# Side-chain changes in a nanobody against a PTS EIIA domain

The starting design was a 113-residue nanobody (VHH) that could not be placed reliably on its target, a PTS EIIA type-2 domain-containing protein from Lactiplantibacillus. All structures and outcomes described here were model predictions, untested by experiment.

Target sequence: MKSKIMKLVLWDSVVTTKKALFDQVATLLQENGVIESPKQAIKLWQQREKMGSTMIDQLLAAPHAQGRSIKRNTVVLVHTCKPIQQWDEHDDAQNFIFCCIQKDISKLDADTITRTLKLAISDNSQHAFQQNAKSQIIKTLDF

Starting nanobody: DVQLVESGGGLVQPGGSLRLSCAASESYVFLYDMAWYRQGPGEQRELVAVIKIVGRTKYADSVKGRFTISRDNAKNMVYLLMSNLRPEDTAVYYCNRGGRGPWGQGTQVTVSS

Residues are numbered sequentially along each chain, not by an antibody scheme. Each candidate was made from the running best, initially the starting design, and compared with it.

## G98→L

The binder's G98, in CDR3, had no assignable partners. For predicted binding, G98→L was inconsequential. The added hydrophobic side chain left the pose unresolved and was not kept.

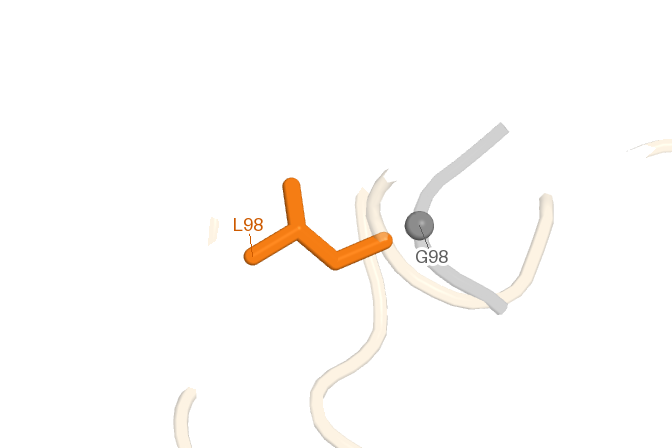
G98→L, with the old residue gray and the new orange; target residues, blue in close-ups, are too distant to appear here. Throughout, dashed lines are the polar contacts of just the one model drawn; the text follows the consensus of the predictions, so the two can differ.

## L31→Y + R97→E

This candidate enlarged L31 in CDR1 and reversed the charge of R97 in CDR3, neither of which had defined contacts. The predicted verdict for binding was impairment. No dependable pose emerged to show which change was responsible.

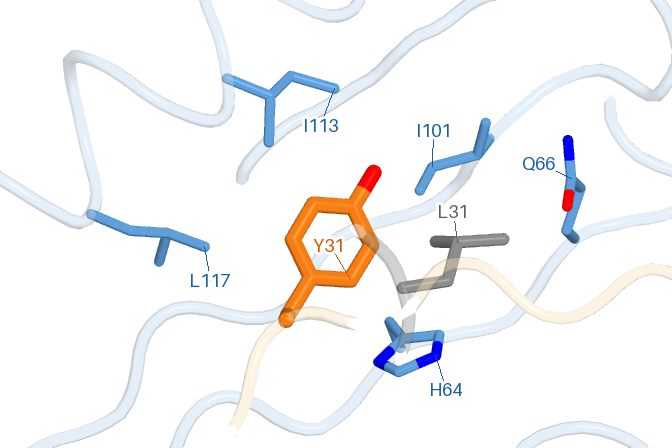
L31→Y with target residues H64, Q66, I101, I113 and L117.

## V54→R

In CDR2, V54, also without known partners, became a long, charged arginine. Judged against the running best, the computed effect on binding was a reduction. The position may prefer a compact nonpolar residue, although the pose remained too uncertain to confirm this.

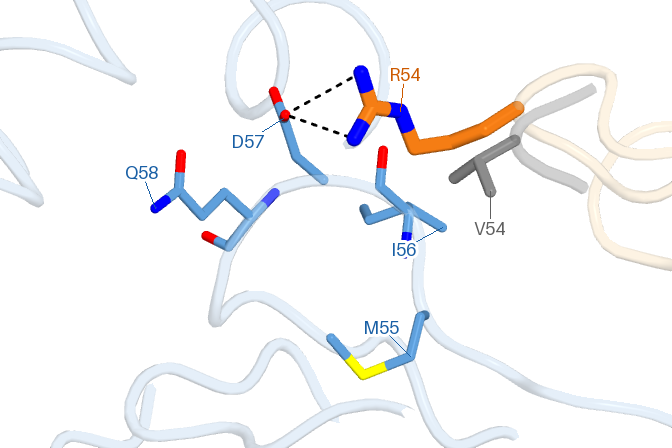
V54→R, with the old binder laid onto the new pose, beside target residues M55, I56, D57 and Q58.

## R97→K

This change preserved the positive charge of R97, whose contacts were undetermined. In the modelled complex, the variant bound about as favorably as the running best. K97 rested against the target's M51, but this brought no evident advantage, and arginine stayed.

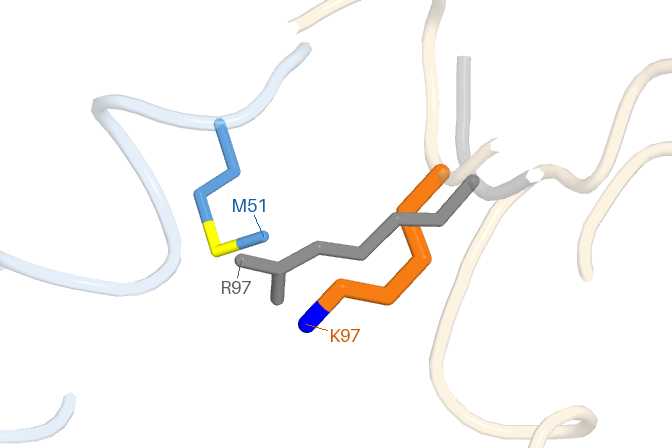
R97→K beside the target's M51.

## R56→N

The binder's R56, in CDR2 and with no established contacts, became a shorter, neutral asparagine. The change made little difference to predicted binding. The pose was again unsettled, and the starting design remained the running best.

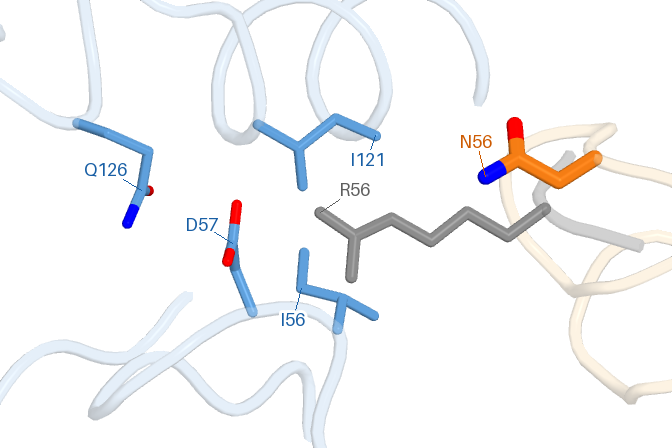
R56→N with target residues I56, D57, I121 and Q126.

## F30→Q + Y32→F + R100→H

F30 and Y32 in CDR1 and R100 in CDR3, none reliably placed, were changed together. The verdict for modelled binding was improvement, and this candidate became the running best.

The nanobody now adopted a defined pose. Its Q30 packed against the target's helical A110 and hydrogen-bonded to that residue's backbone and to D111 and T114. The binder's F32 met the target's H64, and its H100 met the target's M51. Glutamine's amide, both donor and acceptor, plausibly helped anchor CDR1, but the three contributions could not be separated.

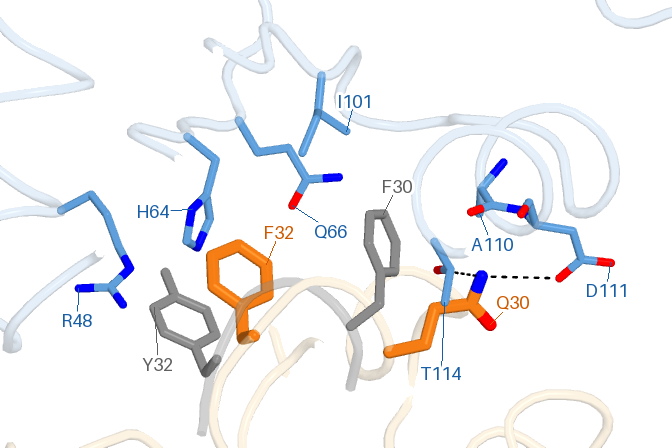
F30→Q + Y32→F with target residues including H64, A110, D111 and T114.

## Y28→N + Q30→L + D33→H

In CDR1, Y28 had lain against the target's Q66 and I105, Q30 had bonded to the target helix, and D33 had formed a salt bridge with the target's R48. Replacing all three reduced predicted binding. The pose became unreliable, perhaps because an aromatic surface, a hydrogen-bond network and a charge pair were removed at once.

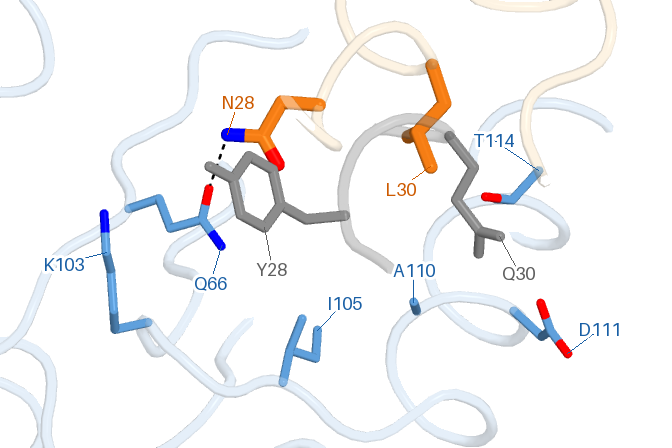
Y28→N + Q30→L with target residues including Q66, I105, A110, D111 and T114.

## Y28→F + F32→Y

This candidate removed a hydroxyl from Y28, which touched the target's Q66 and I105, and added one to F32, which touched the target's H64. In the model it bound about as well as the running best, and it was not adopted.

F28 retained the I105 contact, and Y32 hydrogen-bonded to Q66. The binder's R56 gained a hydrogen bond to the target's I56 backbone and a salt bridge with its D57, while Q30 lost its bond to the target's T114. Gains and losses may have cancelled.

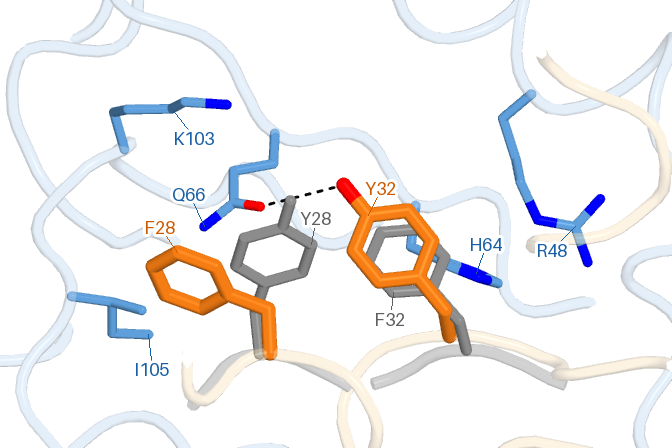
Y28→F + F32→Y with target residues R48, H64, Q66, K103 and I105.

## L31→V

The binder's L31 had packed among the target's I101, A110 and I113, its backbone hydrogen-bonded to the target's H64. Shortening it to valine was harmful to predicted binding. The pose lost definition, suggesting that this hydrophobic patch needed leucine's longer reach.

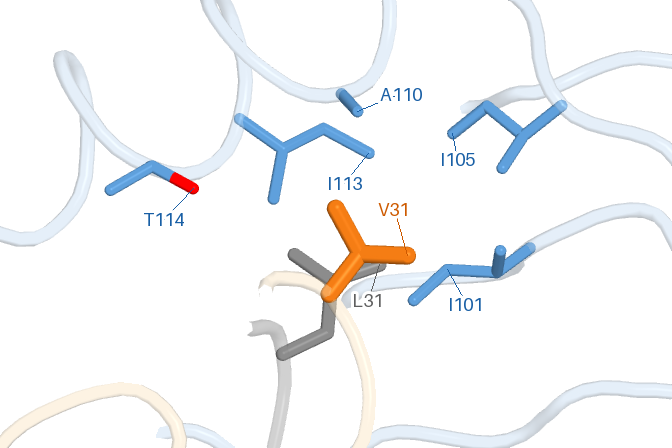
L31→V with target residues I101, I105, A110, I113 and T114.

## G98→L in the altered background

In the running best, the binder's G98 only grazed the target's M51. With leucine introduced, the predicted verdict was a large improvement, and the change was carried forward.

L98 packed against the target's R48 and M51, probably covering nonpolar surface that glycine could not. Elsewhere, the binder's Q30 gained a hydrogen bond to the target's K107, and its F32 and D33 gained packing against the target's Q66 and R48, respectively, while H100 left M51. The same change had earlier been neutral, so its value seemed to depend on an established pose.

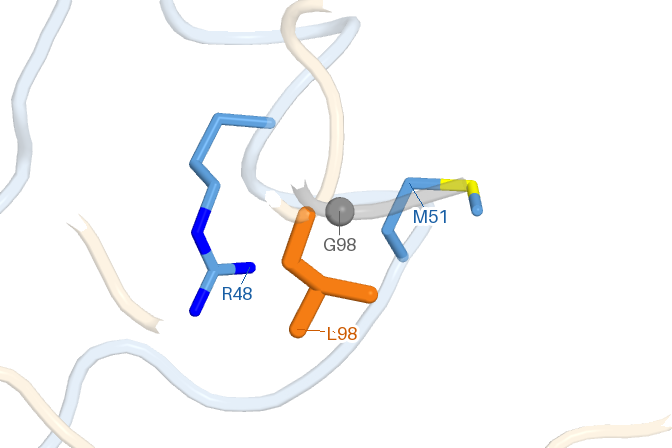
G98→L, with the old binder laid onto the new pose, beside the target's R48 and M51.

## K52→N

K52 in CDR2 had hydrogen-bonded to the target's S53 backbone while lying near the target's R48, also positive. The computed effect of asparagine on binding was an improvement, giving a new running best.

N52 only brushed the target's M55 and I56, so relief of charge repulsion was the likeliest explanation. The binder's S27 and the backbone of framework residue N73 also engaged the target's K107, while Y28 shifted from the target's S106, K107 and A110 to Q66.

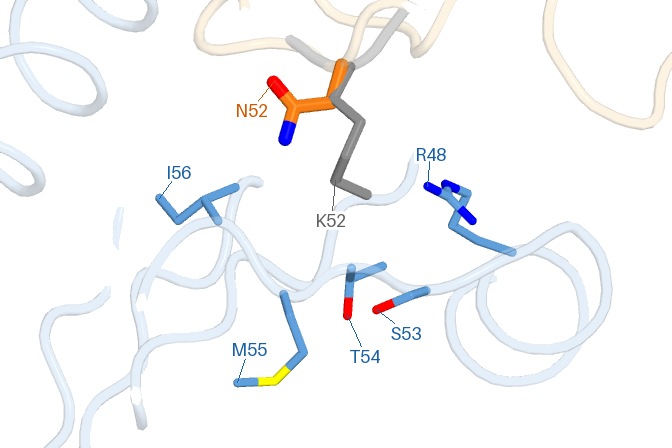
K52→N with target residues R48, S53, T54, M55 and I56.

## I53→L + G101→A

I53 in CDR2 had contacted the target's H64 and L117, whereas G101 in CDR3 had no lasting partner. In the modelled complex, the double variant bound more favorably than the running best and replaced it.

L53 kept the same partners, and A101 found none. The binder's Y28 returned from the target's Q66 to S106 and K107, hydrogen-bonding to the latter's backbone, as S27 withdrew. Leucine might have fitted better, or alanine stiffened CDR3; the contacts did not settle the question.

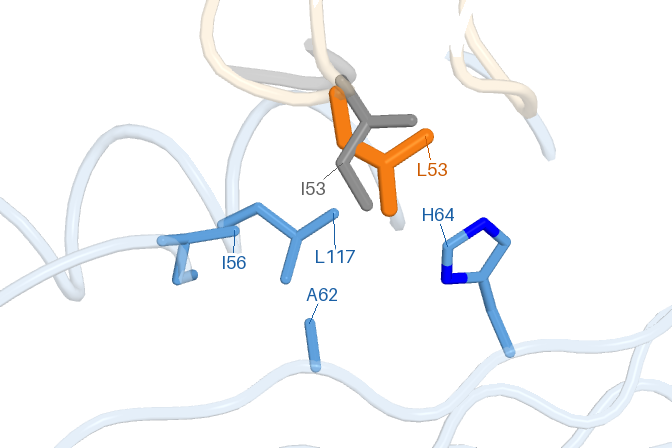
I53→L with target residues I56, A62, H64 and L117.

## F32→Y

The binder's F32, now resting on the target's Q66, received a hydroxyl. For predicted binding, this was harmful. Y32 hydrogen-bonded to Q66, but the binder's Y28 lost its packing against the target's S106 and A110 and its bond to the K107 backbone. The new bond may have displaced CDR1, at a cost not apparent in the earlier background, where Y28→F accompanied it.

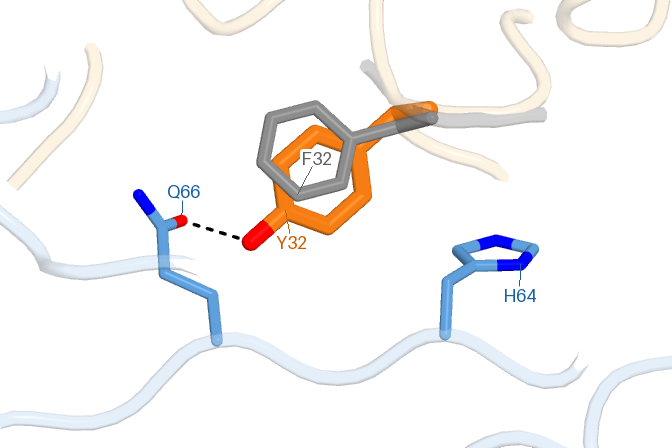
F32→Y beside the target's H64 and Q66.

## Q30→R + F32→Y + N52→K

The binder's Q30 had bonded to the target's K107, A110, D111 and T114, its F32 had leaned on Q66, and its N52 had skimmed M55 and I56. With all three replaced, the predicted verdict was severe impairment. No trustworthy pose remained. Arginine may have disrupted the hydrogen-bond network, compounding two changes already disfavored individually.

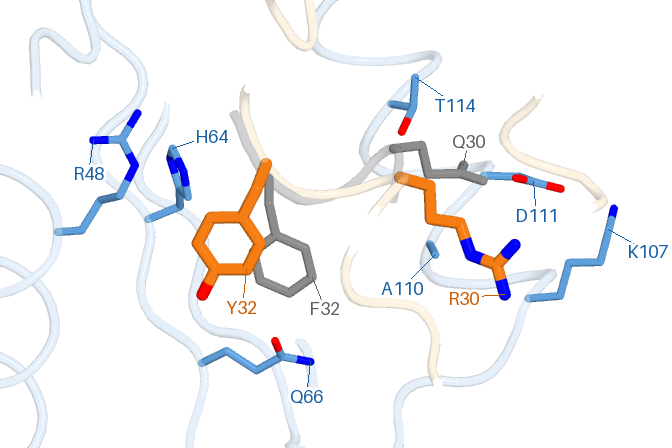
Q30→R + F32→Y with target residues including Q66, K107, A110, D111 and T114.

## V29→I + G55→D

Neither V29 in CDR1 nor G55 in CDR2 had touched the target consistently. The computed effect of changing both was neutral, and neither change was kept. The binder's D55 formed a salt bridge with the target's K118, against which V54 also packed, but Y28 lost its bond to the target's K107 backbone. That loss, or the cost of desolvating the charges, may have offset the gain.

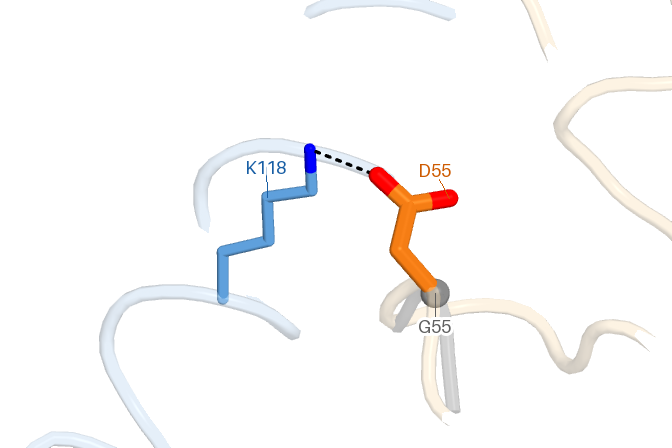
G55→D beside the target's K118.

## D33→L

The binder's D33, salt-bridged to the target's R48, became a nonpolar leucine. In the model, this variant bound far less favorably than the running best. It could no longer be placed with confidence, suggesting that the charge pair helped fix the whole interface.

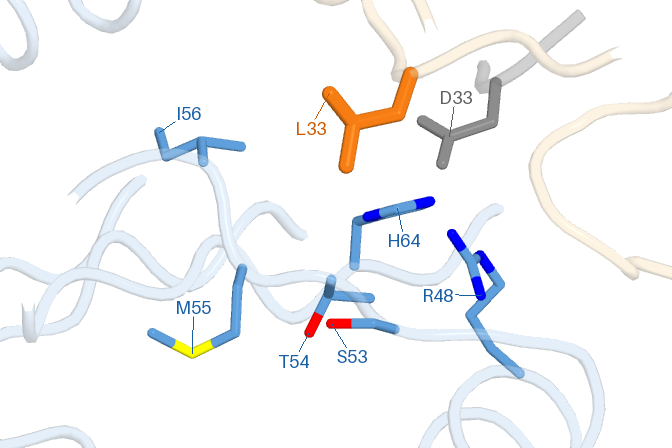
D33→L with target residues including R48, S53, M55 and H64.

## The resulting design and the target's preferences

The overall best design carried F30→Q + Y32→F + K52→N + I53→L + G98→L + R100→H + G101→A. It had a confidently modelled interface and was predicted to bind far better than the starting design.

Final nanobody: DVQLVESGGGLVQPGGSLRLSCAASESYVQLFDMAWYRQGPGEQRELVAVINLVGRTKYADSVKGRFTISRDNAKNMVYLLMSNLRPEDTAVYYCNRLGHAPWGQGTQVTVSS

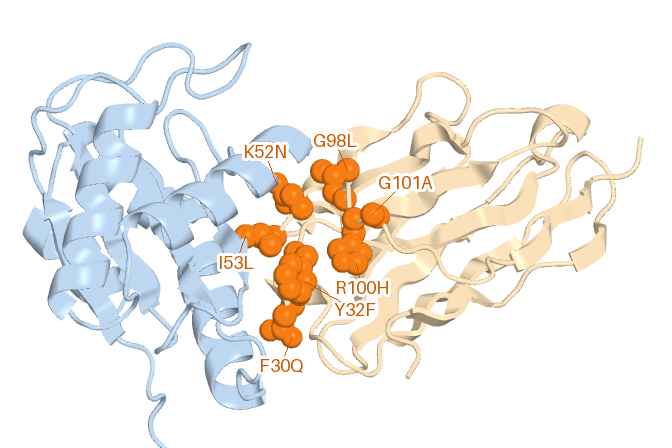
The whole final complex, with the target pale blue, the binder pale orange and side chains differing from the start as orange spheres.

The predictions favored an interface built largely on CDR1. The clearest requirements there were an acidic D33 facing the target's R48 and a leucine at 31 reaching the target's I101, I105, A110 and I113. Phenylalanine was preferred to tyrosine at 32 when compared alone. The binder's Q30 supplied hydrogen bonds along the target helix, and its Y28 covered target residues 105–107 and A110, although neither was varied in isolation.

The other loops favored aliphatic side chains: L53 against the target's H64 and L117, V54 against its I56, L117 and I121, and especially L98 against its M51. The binder's R56 paired with the target's D57, though its importance in this pose went untested.

The predictions argued against positive charge at binder positions 52 and 54, a shorter side chain at 31 and a nonpolar one at 33. New hydrogen bonds or salt bridges at 32 and 55 brought no predicted benefit when existing CDR1 contacts were lost alongside them.